# Reading a Binder Interface on Pyroglutamyl-Peptidase I

## The starting design

The target is pyroglutamyl-peptidase I from Candidatus Lokiarchaeota, and the binder is a 65-residue miniprotein. Every structure and every outcome described here is computed, and none has been tested at the bench.

Target sequence: MNKNTIFLTGFEKFGKYSSNLSSDIVRNFDDKLHRYSIEKIILPVSWKRSIDLYLEFCKSNELKPSLVILLGIYSKKRISLEKVSLNWVSGKDMDGKYKFGFINKNKSLKLKTILNIKEIYKALKSNIRLAVSYFPGFYLCNFMYFWALDISKNEYPVLFIHIPKNGKLEEYSSKIKKIIVEILKTH

Starting design: MEFDLDNDDDDIYRALERIQRRGERARRRNAGSGDDNDDGVFKLGESAQPKIKRLFAQLERADRR

Folding the sequences together gives this model.
């Protein structure tokens, strides 16, 4: 039985940057949206610590969420709805640890959200500069999307949303809320 | 148009597996160092990235429904 709960995640600031829009949105997001409570997770930019924290959070919630939204920043100027996660990683995290290779050799080469991304895109494209993406990169965003999809067992929707790194907080908070509302209306 | 998905997926998987094995070997060069060889894996990651991207792009095209 699913909880009336939405998980909303973002990533910590890292390196020399003073902020990260994804975690700023999460911290400032309302704790409730209609009948749903919003459970917030700020993930470290760390291969081990990010998945350990996410798993710990999942264990503390006996009932499954109705929706998981993961946010991360990237260099493009539009919002991307990530259709898939790719079973590959390459990079050095903020703990100095390298990963290179399959995330899990026993899983498919890609995992897909069960959301009808095309319908969400169609409903919102006139109001929000959106794209549907099939390439979420090979770093922490992709890594956490892969694990969140795998953990869900397709029993509830999971979506990763990439947002411009230099966006204004109020503008993108409003856009993320609209996307979540659209998902809840159609799914 | 039918796709030959089984053969394409296996070929992509094997190509990725070979690249991963190169990374494992680069990581374990100079066995007994205590730390992994991050410079070798980093250089492999940079040089192999275009091919890895192409393999996943190939997978996307093969998986059209």
């Amino acid at each position: 039985m699913n909880k009336n709960t939405i998980f909303l995640t973002g990533f910590e600031k890292f390196g020399k940057y003073s902020s990260n829009l994804s975690s700023d949105i999460v911290r400032n997001f309302d704790d409730k949206l209609h009948r749903y409570s919003i459970e917030k997770i700020i993930l470290p930019v760390s291969w081990k610590r990010s998945i350990d924290l996410y798993l710990e959070f999942c264990k503390s919630n006996e009932l499954k969420p109705s929706l998981v939204i993961l946010l991360g920043i990237y260099s493009k100027k539009r919002i991307s709805l990530e259709k898939v996660s790719l079973n590959w990683v390459s990079g050095k995290d903020m703990d100095g640890k390298y990963k290179f290779g399959f995330i899990n050799k026993n899983k498919s080469l890609k995992l897909k959200t069960i959301l009808n991304i095309k319908e969400i895109y169609k409903a919102l494209k006139s109001n929000i500069r959106l794209a549907v993406s099939y390439f979420p990169g090979f770093y922490l965003c992709n890594f956490m999307y892969f694990w969140a999809l795998d953990i869900s067992k397709n029993e509830y929707p999971v979506l990763f949303i990439h947002i411009p790194k230099n966006g204004k907080l109020e503008e993108y908070s409003s856009k993320i809320k609209k996307i979540i509302v659209e998902i809840l209306k159609t799914h | 148009m039918e796709f030959d998905l089984d053969n394409d997926d296996d070929d992509i998987y094997r190509a990725l597996e070979r690249i991963q094995r190169r990374g494992e070997r680069a990581r374990r060069r100079n066995a007994g160092s205590g730390d992994d060889n991050d410079d070798g894996v980093f250089k492999l990651g940079e040089s192999a990235q275009p091919k890895i991207k192409r393999l996943f792009a190939q997978l996307e095209r093969a998986d059209r429904r």

The starting design lays two helices against the target. On the first, Ile12, Tyr13, Leu16 and Ile19 pack on a greasy patch formed by the target's Trp88, Phe100, Phe102 and Leu109, while the side chain of Gln20 hydrogen-bonds to the backbone of the target's Phe102. On the second, Val41, Leu44, Ile52 and Phe56 cover more of that patch, including the target's Leu86 and Phe138. Near the binder's C-terminus, Asp63 forms a salt bridge with the target's Lys110.

Each variant below is made from the best design so far and compared with it.

## 1. Valine 41 to leucine, glycine 45 to aspartate

This pair of substitutions is favored by the calculation, and both are carried forward. Val41 packs on the target's Phe100, and Gly45 makes little contact. In the variant, Leu41 also reaches the target's Tyr98, while Asp45 hydrogen-bonds to Tyr98 and packs on Tyr98 and Phe100. Nearby, the binder's Gln49 gains a hydrogen bond to the target's Ser90. A larger nonpolar side chain and a new polar one probably both suit this mixed surface, but the pair is not separated.

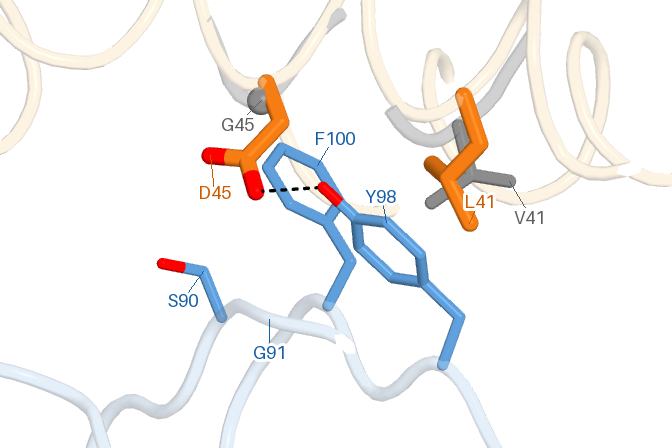
Valine 41 to leucine and glycine 45 to aspartate near the target's Ser90, Gly91, Tyr98 and Phe100, with the old side chains in gray, the new ones in orange and the target's residues in blue. In every panel, a dashed line is a polar contact in that particular model; the text counts only contacts that most of the models share.

## 2. Leucine 16 to phenylalanine, leucine 44 to methionine

The calculation strongly disfavors this variant, so the best design so far stays as it was. Leu16 packs on the target's Trp88 and Phe102, and Leu44 on its Phe100. With both replaced, the model no longer settles on a placement it can trust, so there are no new contacts to read. The larger phenylalanine may not fit where leucine did, though methionine 44 could also contribute.

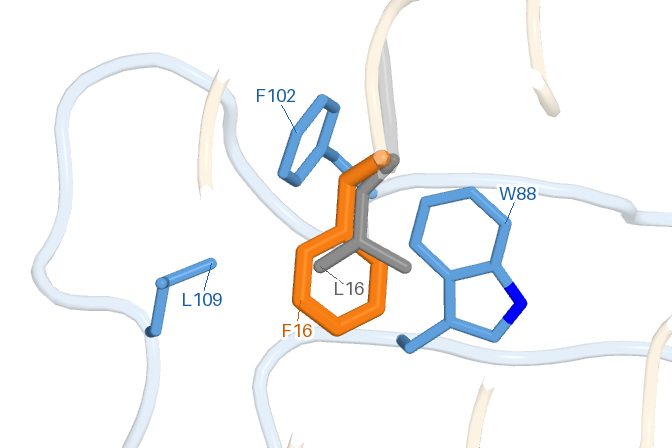
Leucine 16 to phenylalanine, shown with the target's Trp88, Phe102 and Leu109.

## 3. Glutamine 20 to glutamate, glutamate 60 to valine

Here the calculation favors the variant, and both substitutions are kept. Glu20 holds the contacts Gln20 had, including the side-chain hydrogen bond to the backbone of the target's Phe102, and adds a salt bridge with the target's Lys105. Val60 gives up Glu60's salt bridge with the target's Lys110 but still packs on its Tyr134. Elsewhere, the binder's Glu17 now pairs with Lys105, Asp63 pairs with Lys112, and the backbone of Leu59 hydrogen-bonds to Lys110; Phe56 loses Leu109. Added negative charge beside a lysine is a plausible help, but the two changes arrive together.

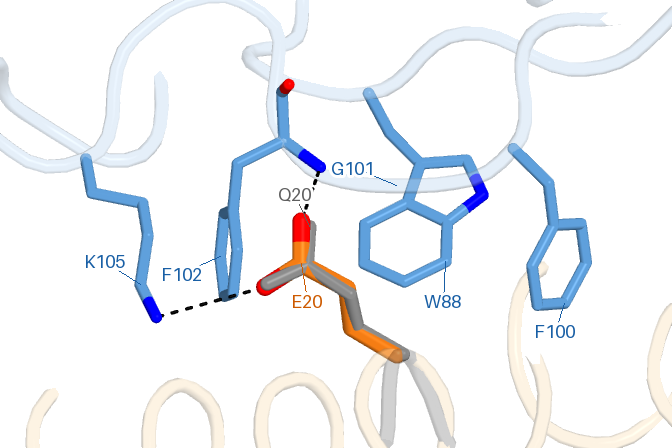
Glutamine 20 to glutamate beside the target's Trp88, Phe100, Gly101, Phe102 and Lys105.

## 4. Tyrosine 13 to arginine, valine 60 to threonine

The calculation neither favors nor disfavors this variant, and the best design so far is unchanged. Tyr13 packs on the target's Phe102 and Leu109. Arg13 keeps only Leu109, but its side chain hydrogen-bonds to the backbone of Lys105 and Lys107. Thr60 has only fleeting contact where Val60 packed on Tyr134. Phe56 regains Leu109, while Glu17 loses its salt bridge with Lys105. The gains and losses may simply offset each other.

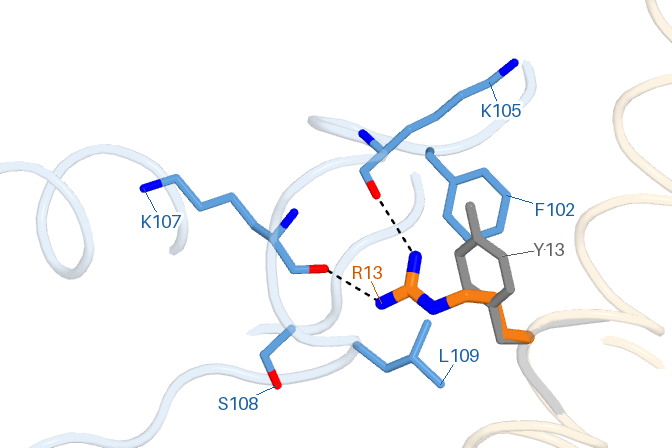
Tyrosine 13 to arginine near the target's Phe102, Lys105, Lys107, Ser108 and Leu109.

## 5. Tyrosine 13 to arginine, arginine 64 to glutamine

Again the result is level by the calculation, and nothing is carried forward. Arg13 makes the same exchange as before: packing on the target's Phe102 is lost and hydrogen bonds to the backbone of Lys105 and Lys107 are gained. Gln64 packs on the target's Tyr134 just as Arg64 did. Glu17 again loses Lys105, and packing on the target's Phe135 passes from Lys53 to Ala57. Polar contacts may be standing in for aromatic ones at position 13.

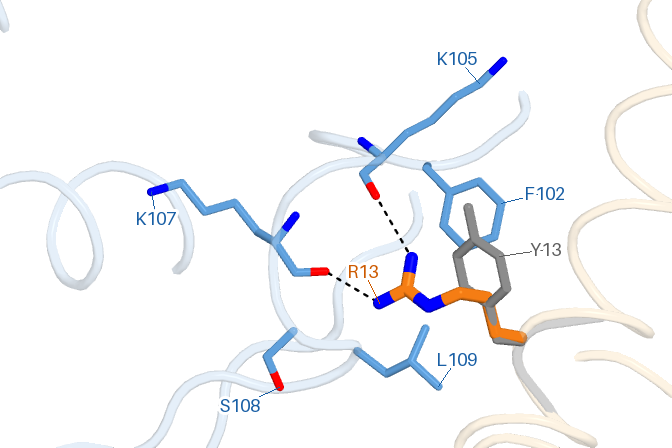
Tyrosine 13 to arginine, with the target's Phe102, Lys105, Lys107, Ser108 and Leu109.

## 6. Glutamate 20 to glutamine, arginine 64 to methionine

This variant, too, is neither favored nor disfavored, and the best design so far stands. Gln20 gives up the salt bridge with the target's Lys105 but keeps its packing and its hydrogen bond to the backbone of Phe102. Met64 still packs on Tyr134. Losing the charge at position 20 brings no clear predicted cost here, so the gain in variant 3 cannot be pinned on that salt bridge.

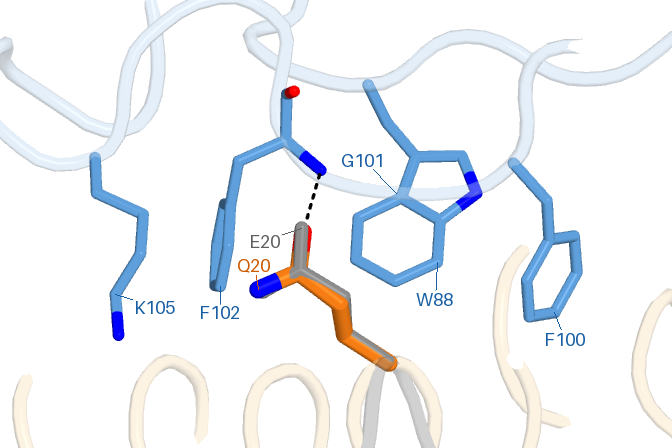
Glutamate 20 to glutamine beside the target's Trp88, Phe100, Gly101, Phe102 and Lys105.

## 7. Leucine 16 to methionine, glutamate 20 to leucine

The calculation strongly disfavors the pair, which is set aside. Met16 touches the same target residues as Leu16, Trp88 and Phe102. Leu20 adds packing on Phe100 but loses Glu20's hydrogen bond and salt bridge. Tyr13 gains a hydrogen bond to the backbone of Lys105, yet Glu17 loses its salt bridge there, and Ile19 loses its packing on both Trp88 and Phe100. That lost nonpolar packing may explain part of the drop.

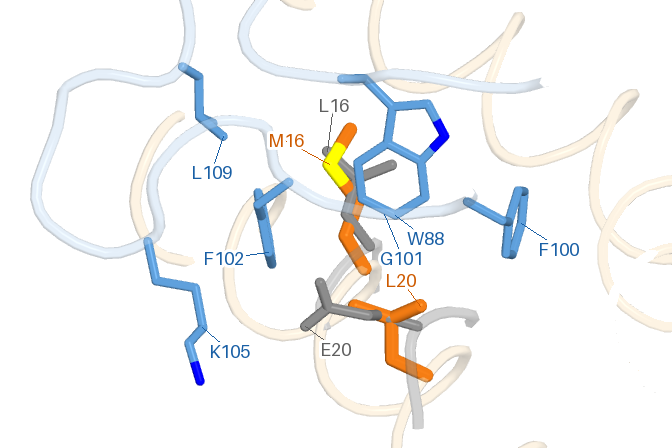
Leucine 16 to methionine and glutamate 20 to leucine, with the target's Trp88, Phe100, Gly101, Phe102, Lys105 and Leu109.

## 8. Glutamate 20 to phenylalanine, valine 60 to glutamate

This combination is heavily disfavored by the calculation, and the best design so far remains. No trustworthy placement emerges, so the former contacts of Glu20 with the target's Trp88, Phe102 and Lys105, and of Val60 with its Tyr134, have no reliable successors. A large nonpolar ring is an unlikely match for a site beside a lysine. Glutamate 60 was accommodated in earlier designs, but the two changes are not separated here.

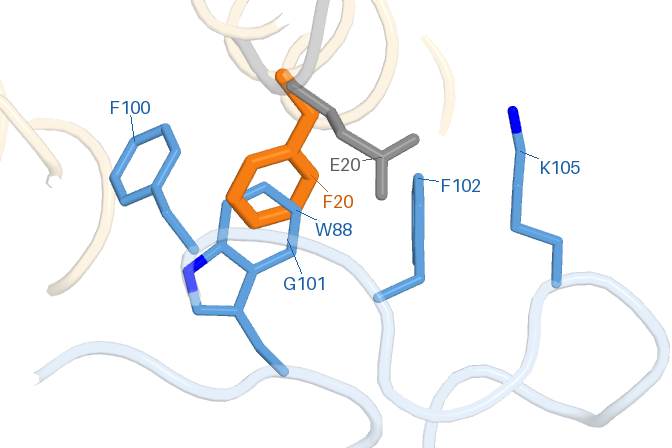
Glutamate 20 to phenylalanine, laid onto the earlier design's pose, near the target's Trp88, Phe100, Gly101, Phe102 and Lys105.

## 9. Glutamate 20 to alanine, leucine 44 to valine

By the calculation this variant is on a par with the best design so far, which is retained. Ala20 still packs on the target's Trp88 and Phe102 but has neither the hydrogen bond nor the salt bridge. Val44 keeps Leu44's packing on Phe100. Glu17 also loses Lys105, and Ala57 replaces Lys53 against Phe135. A small side chain at position 20 seems tolerable even without polar contacts.

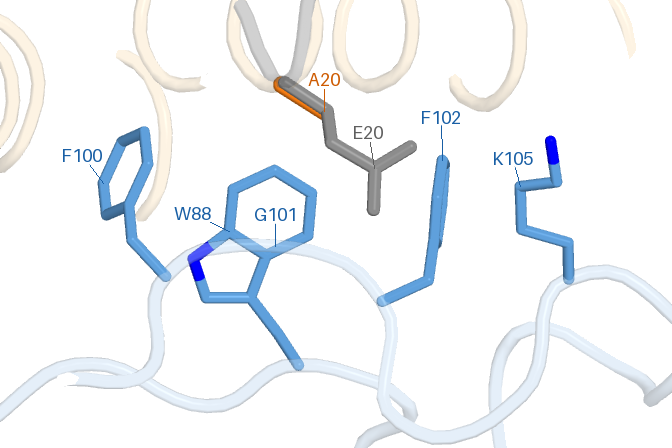
Glutamate 20 to alanine beside the target's Trp88, Phe100, Gly101, Phe102 and Lys105.

## 10. Glutamate 20 to leucine, arginine 65 to glutamine

The calculation disfavors this variant, and neither substitution is kept. Leu20 packs on the target's Trp88, Phe100, Gly101 and Phe102 without Glu20's polar contacts. Gln65 loses the backbone hydrogen bond that Arg65 makes to Lys118. Other losses follow: Ile19 from Trp88, the side chain of Arg27 from the backbone of Tyr98, and Asp38 from its salt bridge with Lys92. More nonpolar contact at position 20 probably does not repay so many losses.

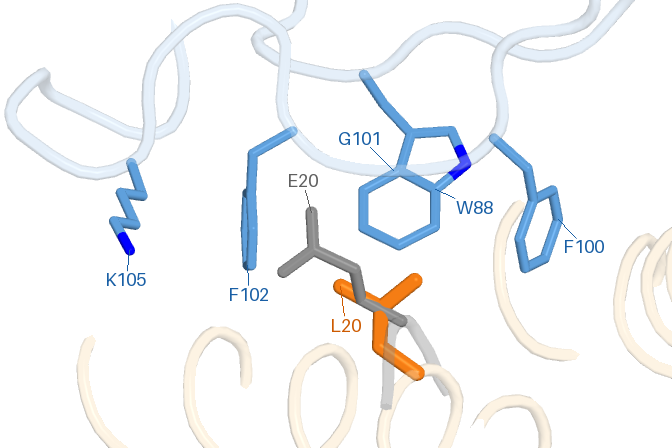
Glutamate 20 to leucine near the target's Trp88, Phe100, Gly101, Phe102 and Lys105.

## 11. Leucine 16 to valine, glutamine 49 to phenylalanine

Strongly disfavored by the calculation, this pair leaves the best design so far in place. Leu16 had packed on the target's Trp88 and Phe102, and Gln49 had hydrogen-bonded to Ser90. The variant has no dependable modeled placement. Valine offers less nonpolar surface and phenylalanine cannot make glutamine's side-chain hydrogen bond; either loss could matter.

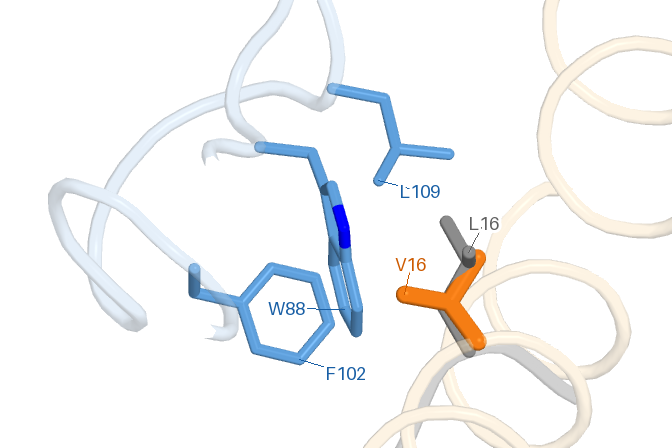
Leucine 16 to valine, shown with the target's Trp88, Phe102 and Leu109.

## 12. Leucine 16 to isoleucine, valine 60 to aspartate

The calculation again disfavors the variant by a wide margin, and it is dropped. Ile16 still packs on the target's Trp88 and Phe102. Asp60 exchanges Val60's packing on Tyr134 for a salt bridge with Lys110. Phe56 gains Leu109, but three links disappear: Glu17 with Lys105, Arg27 with the backbone of Tyr98, and Asp38 with Lys92. These scattered polar losses may contribute, though they hardly account for so large an effect.

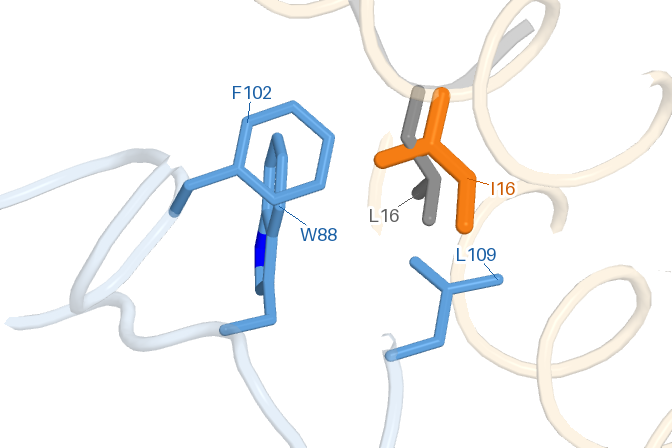
Leucine 16 to isoleucine, with the target's Trp88, Phe102 and Leu109.

## 13. Phenylalanine 56 to leucine, arginine 65 to tryptophan

This variant is disfavored by the calculation, so the best design so far continues. Leu56 keeps Phe56's packing on the target's Leu86, Trp88 and Phe138 and adds Phe135. Trp65 preserves the backbone hydrogen bond to Lys118, and Gln49 and Lys53 newly pack on Phe138. The contact list therefore does not explain the result; the loss of an aromatic ring at position 56 is one possibility.

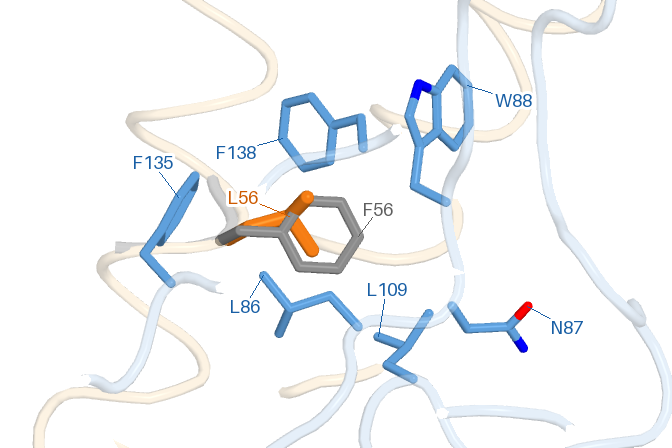
Phenylalanine 56 to leucine among the target's Leu86, Asn87, Trp88, Leu109, Phe135 and Phe138.

## 14. Leucine 16 to valine, glutamate 20 to tyrosine

The calculation disfavors these substitutions together, and neither is adopted. Val16 still packs on the target's Trp88 and Phe102. Tyr20 retains packing on Trp88, Gly101 and Phe102 but loses Glu20's hydrogen bond and salt bridge. Glu17 and Asp38 lose their lysine partners, Lys105 and Lys92. Arg27 shifts its hydrogen bond from the backbone of Tyr98 to that of Phe100, and Phe56 gains Leu109. The weaker charge pairing may be part of the cause.

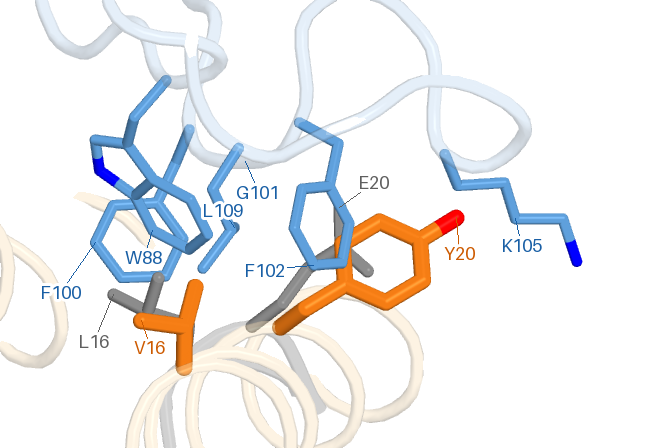
Leucine 16 to valine and glutamate 20 to tyrosine, with the target's Trp88, Phe100, Gly101, Phe102, Lys105 and Leu109.

## 15. Leucine 44 to valine, aspartate 63 to isoleucine

The calculation sees no clear difference here, and the best design so far is kept. Val44 still packs on the target's Phe100. Ile63 loses Asp63's salt bridges with Lys110 and Lys112 and its backbone hydrogen bond to Tyr134, yet packs on all three residues. Lys53 loses Phe135, and Leu59 loses its backbone hydrogen bond to Lys110. Nonpolar contact with the lysines' carbon chains may compensate for the missing charge.

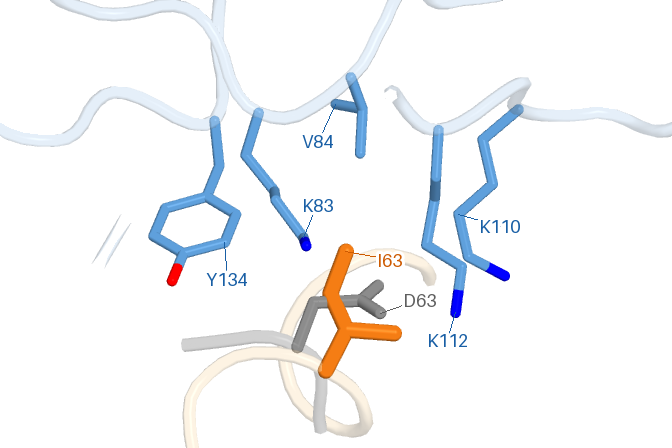
Aspartate 63 to isoleucine near the target's Lys83, Val84, Lys110, Lys112 and Tyr134.

## 16. Leucine 16 to isoleucine, aspartate 63 to phenylalanine

A large penalty falls on this variant: it is strongly disfavored by the calculation and not carried forward. Leu16's packing on the target's Trp88 and Phe102 and Asp63's salt bridges with Lys110 and Lys112 have no reliable replacements, because the model is unsure where the binder sits. Phenylalanine cannot restore the lost charge pairing, but isoleucine 16 may be equally involved.

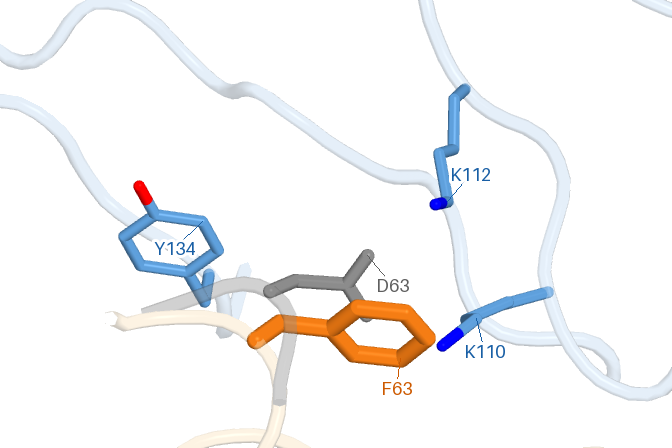
Aspartate 63 to phenylalanine, laid onto the earlier design's pose, beside the target's Lys110, Lys112 and Tyr134.

## 17. Arginine 27 to glutamate, leucine 41 to tryptophan

The calculation disfavors this variant, and the best design so far holds. Glu27 finds no lasting partner, so Arg27's side-chain hydrogen bond to the backbone of the target's Tyr98 is gone. Trp41 still packs on Tyr98 and Phe100 and gains a backbone hydrogen bond to Tyr98. Around it, however, Phe42 loses its packing on Tyr98, Asp45 its hydrogen bond to Tyr98, and Gln49 its hydrogen bond to Ser90. The bulk of tryptophan may disturb these neighbors.

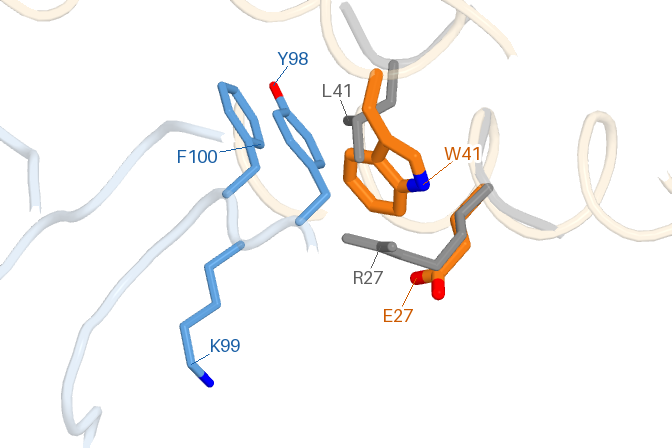
Arginine 27 to glutamate and leucine 41 to tryptophan near the target's Tyr98, Lys99 and Phe100.

## 18. Tyrosine 13 to phenylalanine, aspartate 38 to methionine

The calculation is indifferent to this variant, and neither substitution is carried forward. Phe13 packs on the target's Phe102 and Leu109 exactly as Tyr13 does, so the hydroxyl seems dispensable. Met38 keeps the packing on Tyr98 but loses Asp38's salt bridge with Lys92. Glu17 also packs on Lys105.

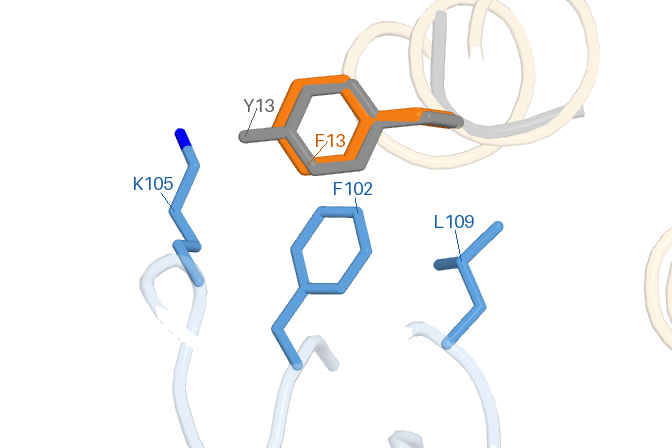
Tyrosine 13 to phenylalanine, with the target's Phe102, Lys105 and Leu109.

## The overall best design

The best design overall is variant 3, which carries leucine 41, aspartate 45, glutamate 20 and valine 60. The calculation strongly favors it over the starting design, and its modeled placement is confident.

Final design: MEFDLDNDDDDIYRALERIERRGERARRRNAGSGDDNDDGLFKLDESAQPKIKRLFAQLVRADRR

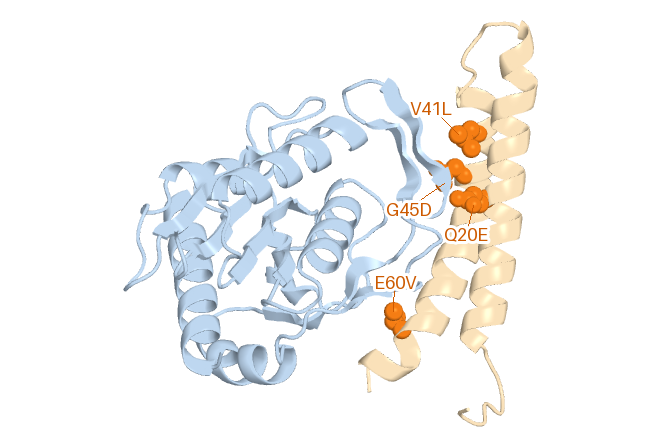
The whole final complex, with the target in pale blue, the binder in pale orange and the side chains that differ from the starting design as orange spheres.

## What this target wants from a binder

The predictions favor a nonpolar core set against the target's Trp88, Phe100, Phe102, Leu109 and Phe138, ringed by polar contacts.

Position 16 is the most demanding: every variant that replaces its leucine, whether with phenylalanine, methionine, valine or isoleucine, is disfavored. Each carries a second change, so the evidence is consistent but not isolated. Leucine is also the safer choice at position 41, and phenylalanine at 56, though each rests on paired changes. Position 44 accepts valine as well as leucine.

At position 20, glutamate, glutamine and alanine all hold up, whereas leucine, phenylalanine and tyrosine appear only in disfavored variants. Bulky nonpolar or aromatic side chains are best avoided there. At position 60, valine and threonine are tolerated; aspartate and, in the later background, glutamate appear only in disfavored pairs.

The target's lysines invite acidic partners, and the best design uses Glu17, Glu20, Asp38 and Asp63 in that way. Yet variants that lose one or more of these salt bridges can remain level, so no single one looks essential. Positions 13 and 64 are forgiving. Asp45, Gln49 and Arg27 offer useful polar contacts near Ser90 and Tyr98, but their separate contributions remain unresolved.